# Substitutions in a minibinder against an isochorismatase-like protein

## The starting design

The starting design was a 67-residue minibinder, modelled against an isochorismatase-like domain-containing protein from the Terrabacteria group, of which the sequence used may be a single domain.

Target sequence: MIDPSSTALIMIDMQNGFINEASPLCIAGAKKSIPACRRVLEYARENVVPVYHVVRRYAADGSDVEPCRYDIWKDERPLSDACPEEIGSLEPAELAPLADEVTVVKPRFSAFFQTDLHARLQKQGIDTLLLTGTTTPNCIRSTCYDALSYNYDVIVVEDATSSRNEDVQRANMEDMAFIGARIIRSVDL

Starting binder sequence: RPWRKHPDDPEALARFAGLLEDRFEARAEAARRGEVPLADAVRALEDYLEVLPFAEEAARERRRRGQ

Structure prediction before any mutation:
């Protein structure tokens, strides 16, 4: 049961540099999650649920890339202004933000780390988050943990998230459910 | 019409009204720039105007009960 009046949709990292197979940062399951992401986005728009598009944008010179990711990033520079758009920072057209939707640029994995997301959500009276995007074990899980630490109710939309394979997806979904997140499918909205 | 599920909750109705007002303003500006059809902004305004009397009545009713 979801109360739209106090819920926000958080769509994380559904960007060309994470979706397109040409990118060194491509997540194998991300493309197939797009229909479910679109369904959740349509639900949010129809029900006046605020939408936050949380994204990565790297500087062209790589100065803000995590040290642990730099070697895989440095040649093709995905998610930056120095790469082709097909591996760039934009979301696919079917997920693109509307004028009234918010874009939050995050420097690391959690949507809360060094961003104004928490302050924005508090200002809007939000107590429940719908999490979608990629990747389930990384940006989704770290965001889920931070949200639970702030005492948000967290709902993860399972088919609107993705991992590099099904074993990783299943294990992380089970663990997030264990720690208190609610798991649903997009059709349950 | 998610606000129809909250007829006695003035805080929820105020949040919907605020969100719809912001939606209208953002879409109206985008329409002025030719980025979206004007109809998108009009639809947001119609929803906003629909929610306001519910929000006002719910707030009045709460005050009548001694809040």
């Amino acid at each position: 049961m979801i109360d739209p009046s106090s819920t926000a949709l958080i769509m994380i990292d559904m960007q060309n540099g994470f979706i397109n197979e040409a990118s060194p940062l491509c997540i194998a399951g991300a493309k197939k999650s797009i229909p479910a992401c679109r369904r959740v986005l349509e639900y949010a728009r129809e029900n006046v649920v605020p939408v936050y598009h949380v994204v990565r944008r790297y500087a062209a010179d790589g100065s803000d890339v995590e040290p642990c990711r730099y070697d895989i990033w440095k040649d093709e520079r995905p998610l930056s202004d120095a790469c082709p758009e097909e591996i760039g920072s934009l979301e696919p057209a079917e997920l693109a933000p509307l004028a009234d939707e918010v874009t939050v640029v995050k420097p690391r994995f959690s949507a809360f780390f060094q961003t104004d997301l928490h302050a924005r959500l508090q200002k809007q009276g939000i107590d429940t988050l719908l999490l979608t995007g990629t990747t389930t074990p990384n940006c989704i899980r770290s965001t889920c943990y931070d949200a639970l630490s702030y005492n948000y109710d967290v709902i993860v939309v399972e088919d609107a998230t993705s991992s590099r394979n099904e074993d990783v997806q299943r294990a992380n979904m089970e663990d997030m459910a264990f720690i208190g997140a609610r798991i649903i499918r997009s059709v349950d909205l | 019409r998610p606000w129809r599920k909250h007829p006695d909750d003035p805080e929820a109705l105020a949040r919907f009204a605020g969100l719809l007002e912001d939606r209208f303003e953002a879409r109206a500006e985008a329409a002025r720039r030719g980025e979206v059809p004007l109809a998108d902004a009009v639809r947001a305004l119609e929803d906003y105007l629909e929610v306001l009397p519910f929000a006002e009545e719910a707030a009045r009713e709460r005050r009548r009960r001694g809040q």

The binder met the target through its N-terminal loop and first helix. From the loop, P2 rested against target N47 and H6 hydrogen-bonded to target D3. On the helix, R15 bonded to the backbone of target S5, while F16, L19 and L20 gathered around target V48, with F16 also reaching P4 and S5, and L19 reaching P50. Further along, R23 and R27 formed salt bridges with target D100, R23 also bonded to the backbone of target R45, and A26 lay against target A99 and D100.

All structures and changes in binding described here were predicted, and none was measured. Each design was compared with the template, the best design up to that point.

## R15I

The R15I variant lost predicted affinity. Binder R15 had donated a hydrogen bond to the backbone of target S5, whereas isoleucine could only rest against that residue, and binder F16 also lost contact with target V48. A short hydrocarbon was probably a poor partner for exposed polar backbone. The starting design remained the template.

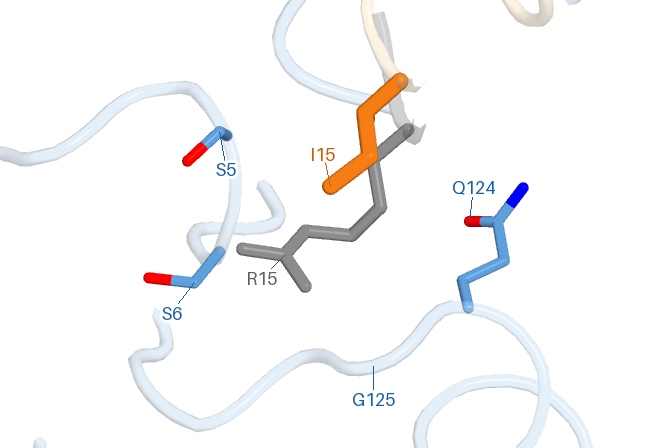
R15I near target S5, S6, Q124 and G125, with the old side chain in gray, the new one in orange and target residues in blue. In every panel, a dashed line is a polar contact in that particular model; the text follows the consensus of the predictions, so the two can differ.

## L20V

With L20V, modelled binding was diminished, and the substitution was dropped. Both residues touched target V48, so the contacts alone did not explain the loss. Valine is shorter and less favorable in a helix than leucine, and either property may have mattered.

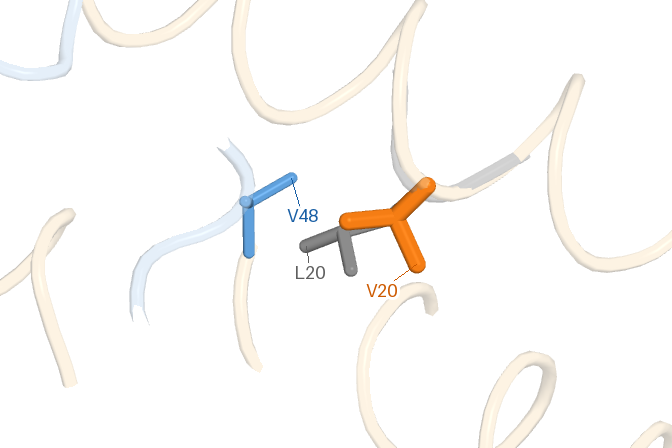
L20V beside target V48.

## L20Y/A26S

L20Y/A26S greatly weakened predicted binding and was discarded. The complex could not be modelled reliably, leaving the new contacts unknown. Tyrosine may have crowded target V48, or serine may have suited the spot beside target A99 and D100 less well than alanine, but the effects could not be separated.

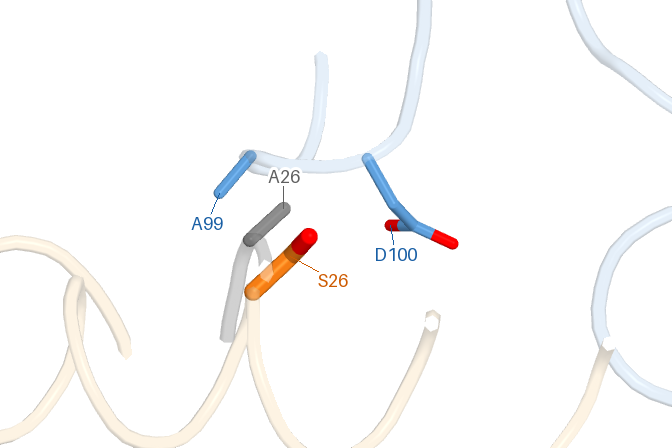
A26S beside target A99 and D100.

## A12H

In the calculations, A12H appeared to compromise binding severely and was not kept. Binder A12 had only grazed target S5, and histidine made similarly marginal contact with D3 and S5. Although binder R15 settled against S5, L19 lost target V48 and A26 lost target A99. These distant changes suggested that the larger side chain had shifted the helix.

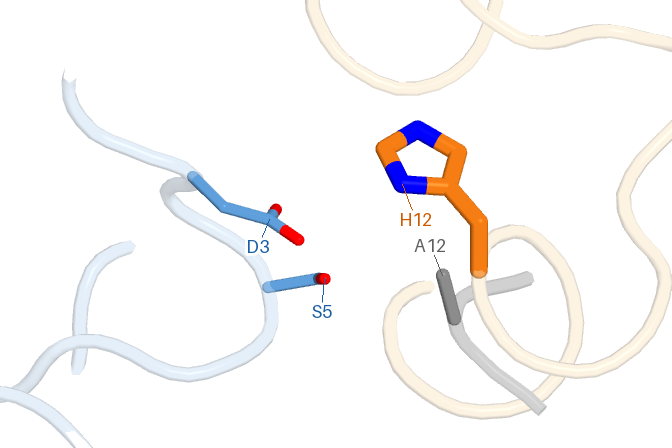
A12H near target D3 and S5.

## F16H/R23P

Our model estimated that F16H/R23P sharply diminished binding, so the template stood. No dependable placement of the binder emerged. Histidine made the ring facing target P4, S5 and V48 more polar, while proline removed the group that bonded to target R45 and D100 and probably distorted the helix. Either could have contributed.

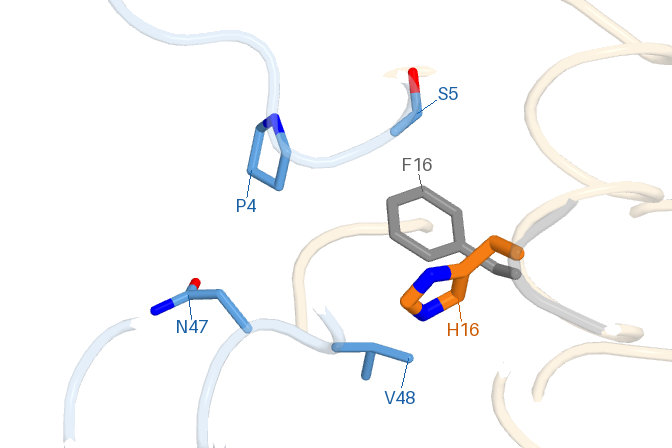
F16H laid onto the earlier design's pose, with target P4, S5, N47 and V48.

## H6Y

The H6Y change helped predicted binding and was carried into the template. Like histidine, tyrosine hydrogen-bonded to target D3, but it also lay against D3 and S5. The larger ring apparently covered more of the target's N-terminal loop while preserving the polar link, enough to outweigh the loss of contact between binder F16 and target P4.

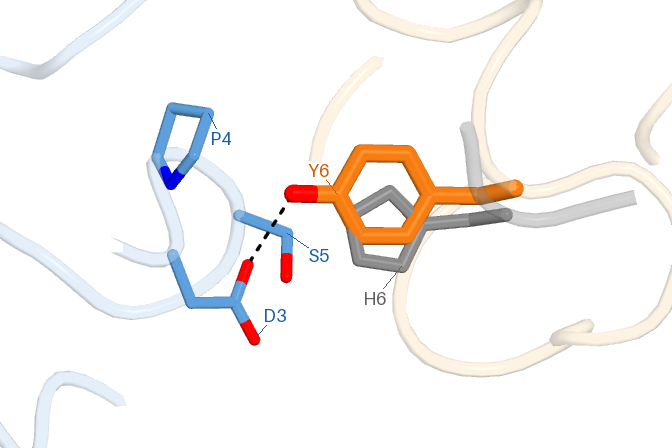
H6Y with target D3, P4 and S5.

## L19R

The L19R variant gained predicted affinity, and the template became H6Y/L19R. Arginine retained leucine's contacts with target V48 and P50 and added hydrogen bonds to the backbone of target P4, S5, V48 and Q124. Binder F16 also regained P4. The site seemed to suit both parts of arginine, with the aliphatic stem covering nonpolar side chains and the guanidinium group reaching backbone carbonyls.

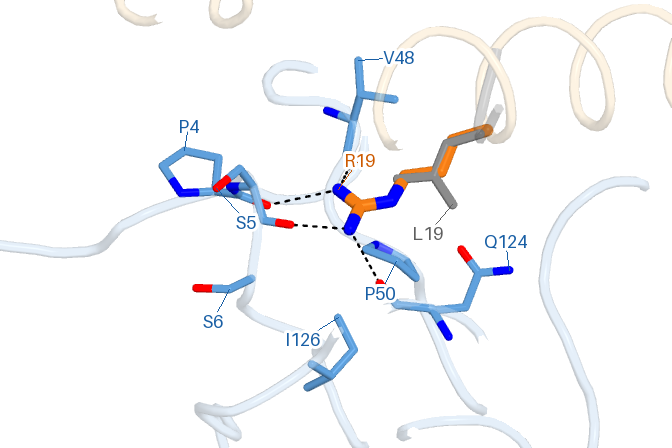
L19R among target P4, S5, S6, V48, P50, Q124 and I126.

## Y6N/R23E

For Y6N/R23E, modelled binding was greatly diminished, and neither substitution was retained. The binder's position was too uncertain to assign contacts. Asparagine removed the ring lying on target D3 and S5, and glutamate put a negative charge where arginine had paired with target D100. Repulsion was plausible, although its share of the loss was unknown.

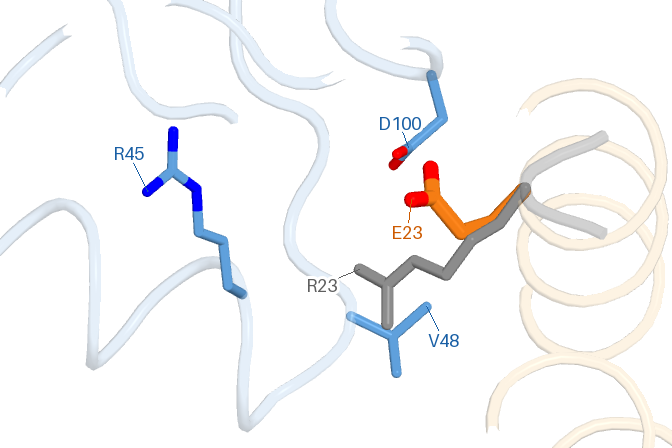
R23E laid onto the earlier design's pose, with target R45, V48 and D100.

## R15Q

R15Q strongly weakened predicted binding and was set aside. Glutamine lost the bond to the backbone of target S5 and only brushed S5, Q124 and G125. Taken with R15I, this suggested that polarity alone was insufficient and that arginine's reach or charge mattered.

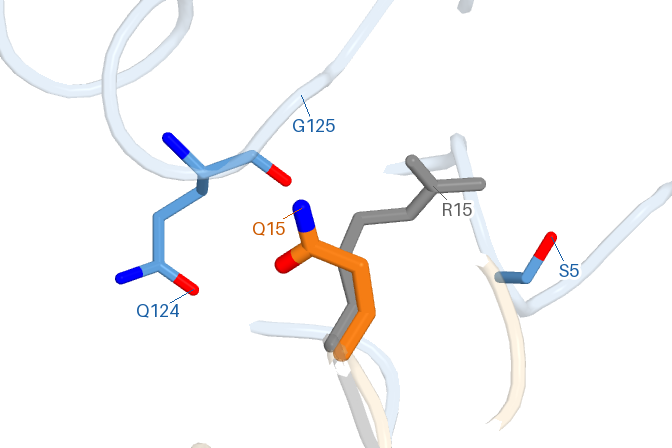
R15Q near target S5, Q124 and G125.

## R27H

According to the calculations, R27H appeared to be roughly neutral, and the template kept R27. Histidine exchanged the salt bridge with target D100 for a hydrogen bond and lay against A99 and D100, which may have compensated. Binder P2 gained contact with target V48, while R15 lost its bond to the S5 backbone. That bond alone was therefore unlikely to explain the value of R15.

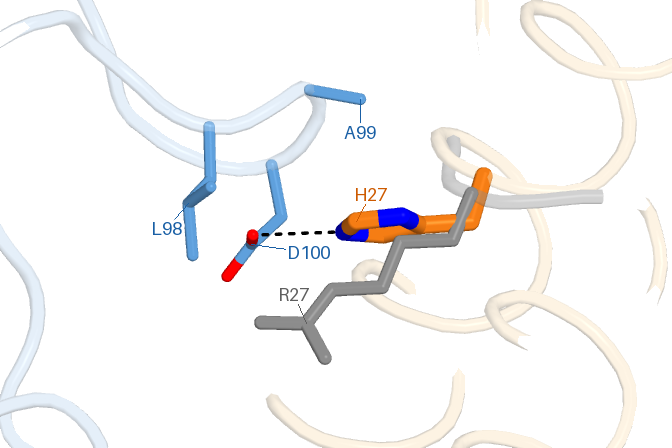
R27H with target L98, A99 and D100.

## P2Q/F16M

Our model estimated that P2Q/F16M diminished binding substantially, and the pair was rejected. Glutamine left target N47 and scarcely reached E46, while methionine kept target S5 and V48 but lost P4. Binder Y6 lost its hold on target D3 and S5, although R19 gained a bond to target Q124. The binder's loop seemed to have loosened, but neither substitution could be singled out.

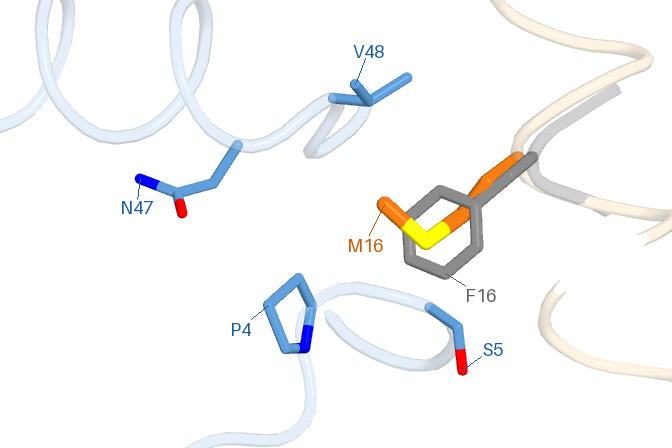
F16M with target P4, S5, N47 and V48.

## R15T/R19I

The R15T/R19I change badly hurt predicted binding and was not adopted. Threonine hardly reached target S5, and isoleucine kept target V48 and P50 without any of arginine's backbone bonds. Binder P2 gained V48, but Y6 no longer lay against target D3 and S5. Losing both long donors probably left the target's backbone poorly engaged, though their separate costs were unresolved.

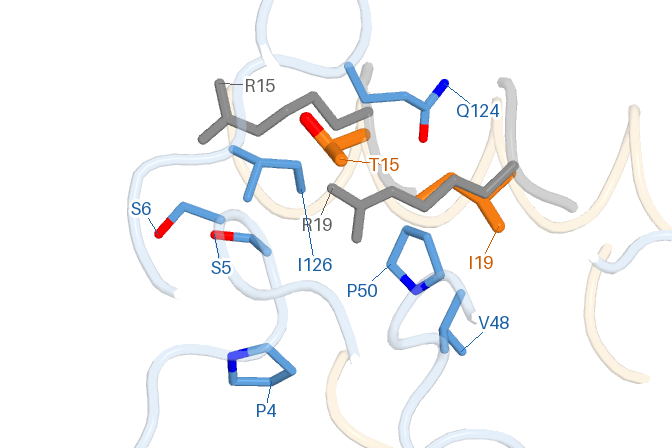
R15T/R19I with target P4, S5, S6, V48, P50, Q124 and I126.

## P53S/Q67L

The P53S/Q67L variant gained predicted affinity and became the template, alongside H6Y/L19R. Neither position, in the binder's second helix and at its C-terminus respectively, had steady target contact before or after. Binder R19 gained contact with target S5 and lost its bond to the Q124 backbone, which did not readily explain the result. Removing a helical proline might have steadied the fold, but neither substitution was tested alone.

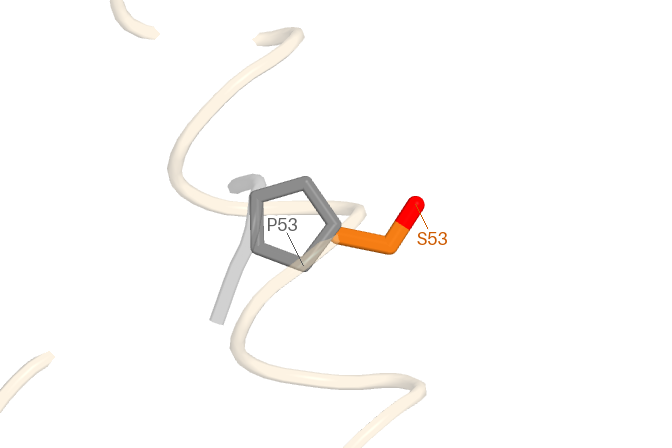
P53S, with no target residue close enough to be drawn.

## R19L

With the reversion R19L, modelled binding was greatly diminished, so arginine stayed. Leucine touched target V48, P50 and Q124, and binder R15 settled against target S5, but the bonds to the backbone of P4, S5 and V48 disappeared. This single substitution supported the inference that nonpolar contact could not replace arginine's hydrogen bonding here.

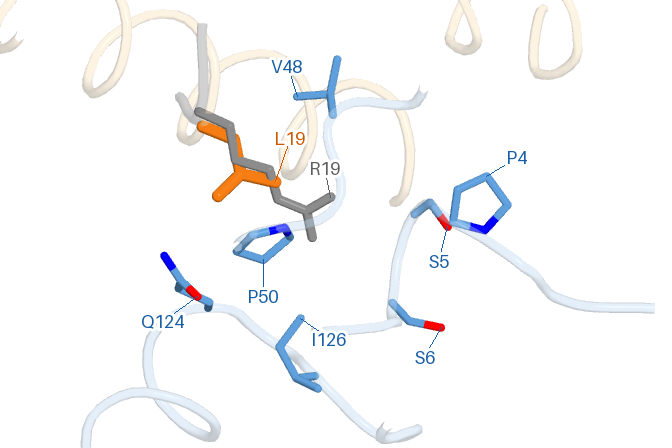
R19L among target P4, S5, S6, V48, P50, Q124 and I126.

## F16H

F16H alone markedly weakened predicted binding and was dropped. Histidine kept target S5 and V48 but lost P4. Binder R19 lost its bonds to the P4 and V48 backbone and its close fit against S5, bonding to target Q124 instead. Since R19 had also gained a bond to Q124 in P2Q/F16M, phenylalanine may have helped to position its neighbor.

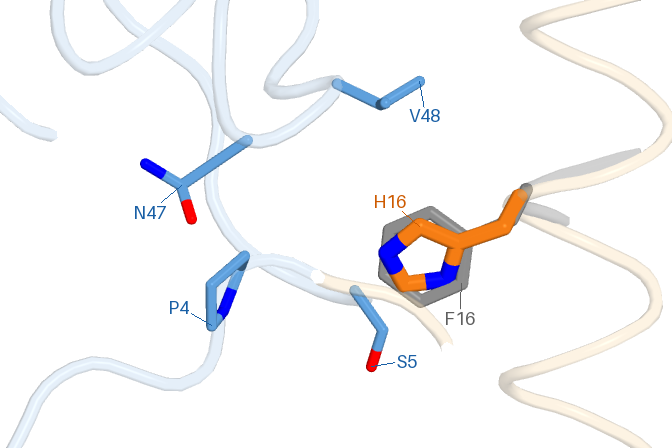
F16H with target P4, S5, N47 and V48.

## The final design and what the target favors

The best design was H6Y/L19R/P53S/Q67L. It had a confidently modelled interface and was predicted to bind far better than the starting design.

Final binder sequence: RPWRKYPDDPEALARFAGRLEDRFEARAEAARRGEVPLADAVRALEDYLEVLSFAEEAARERRRRGL

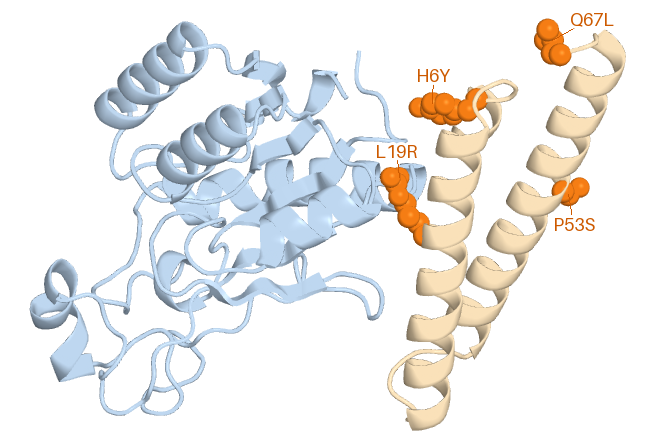
The final complex, with the target in pale blue, the binder in pale orange and the side chains that differ from the start as orange spheres.

The predictions favored a binder that covered target V48 and P50 while hydrogen-bonding to the nearby backbone. Arginine at binder position 19 did both, supported by phenylalanine at 16 and leucine at 20. Along the target's N-terminal loop, they favored tyrosine at 6 against D3 and S5, and arginine at 15 beside S5. Target D100 was met by R23 and R27, with histidine tolerated at 27, whereas P2, R23 and A26 were changed only in pairs and their individual importance remained uncertain. Away from the interface, S53 and L67 were favored together.

The predictions argued against shorter, uncharged residues at 15, purely nonpolar ones at 19, histidine at 12 or 16, and valine at 20. On the weaker evidence of paired substitutions, they also disfavored tyrosine at 20 and proline or a negative charge at 23.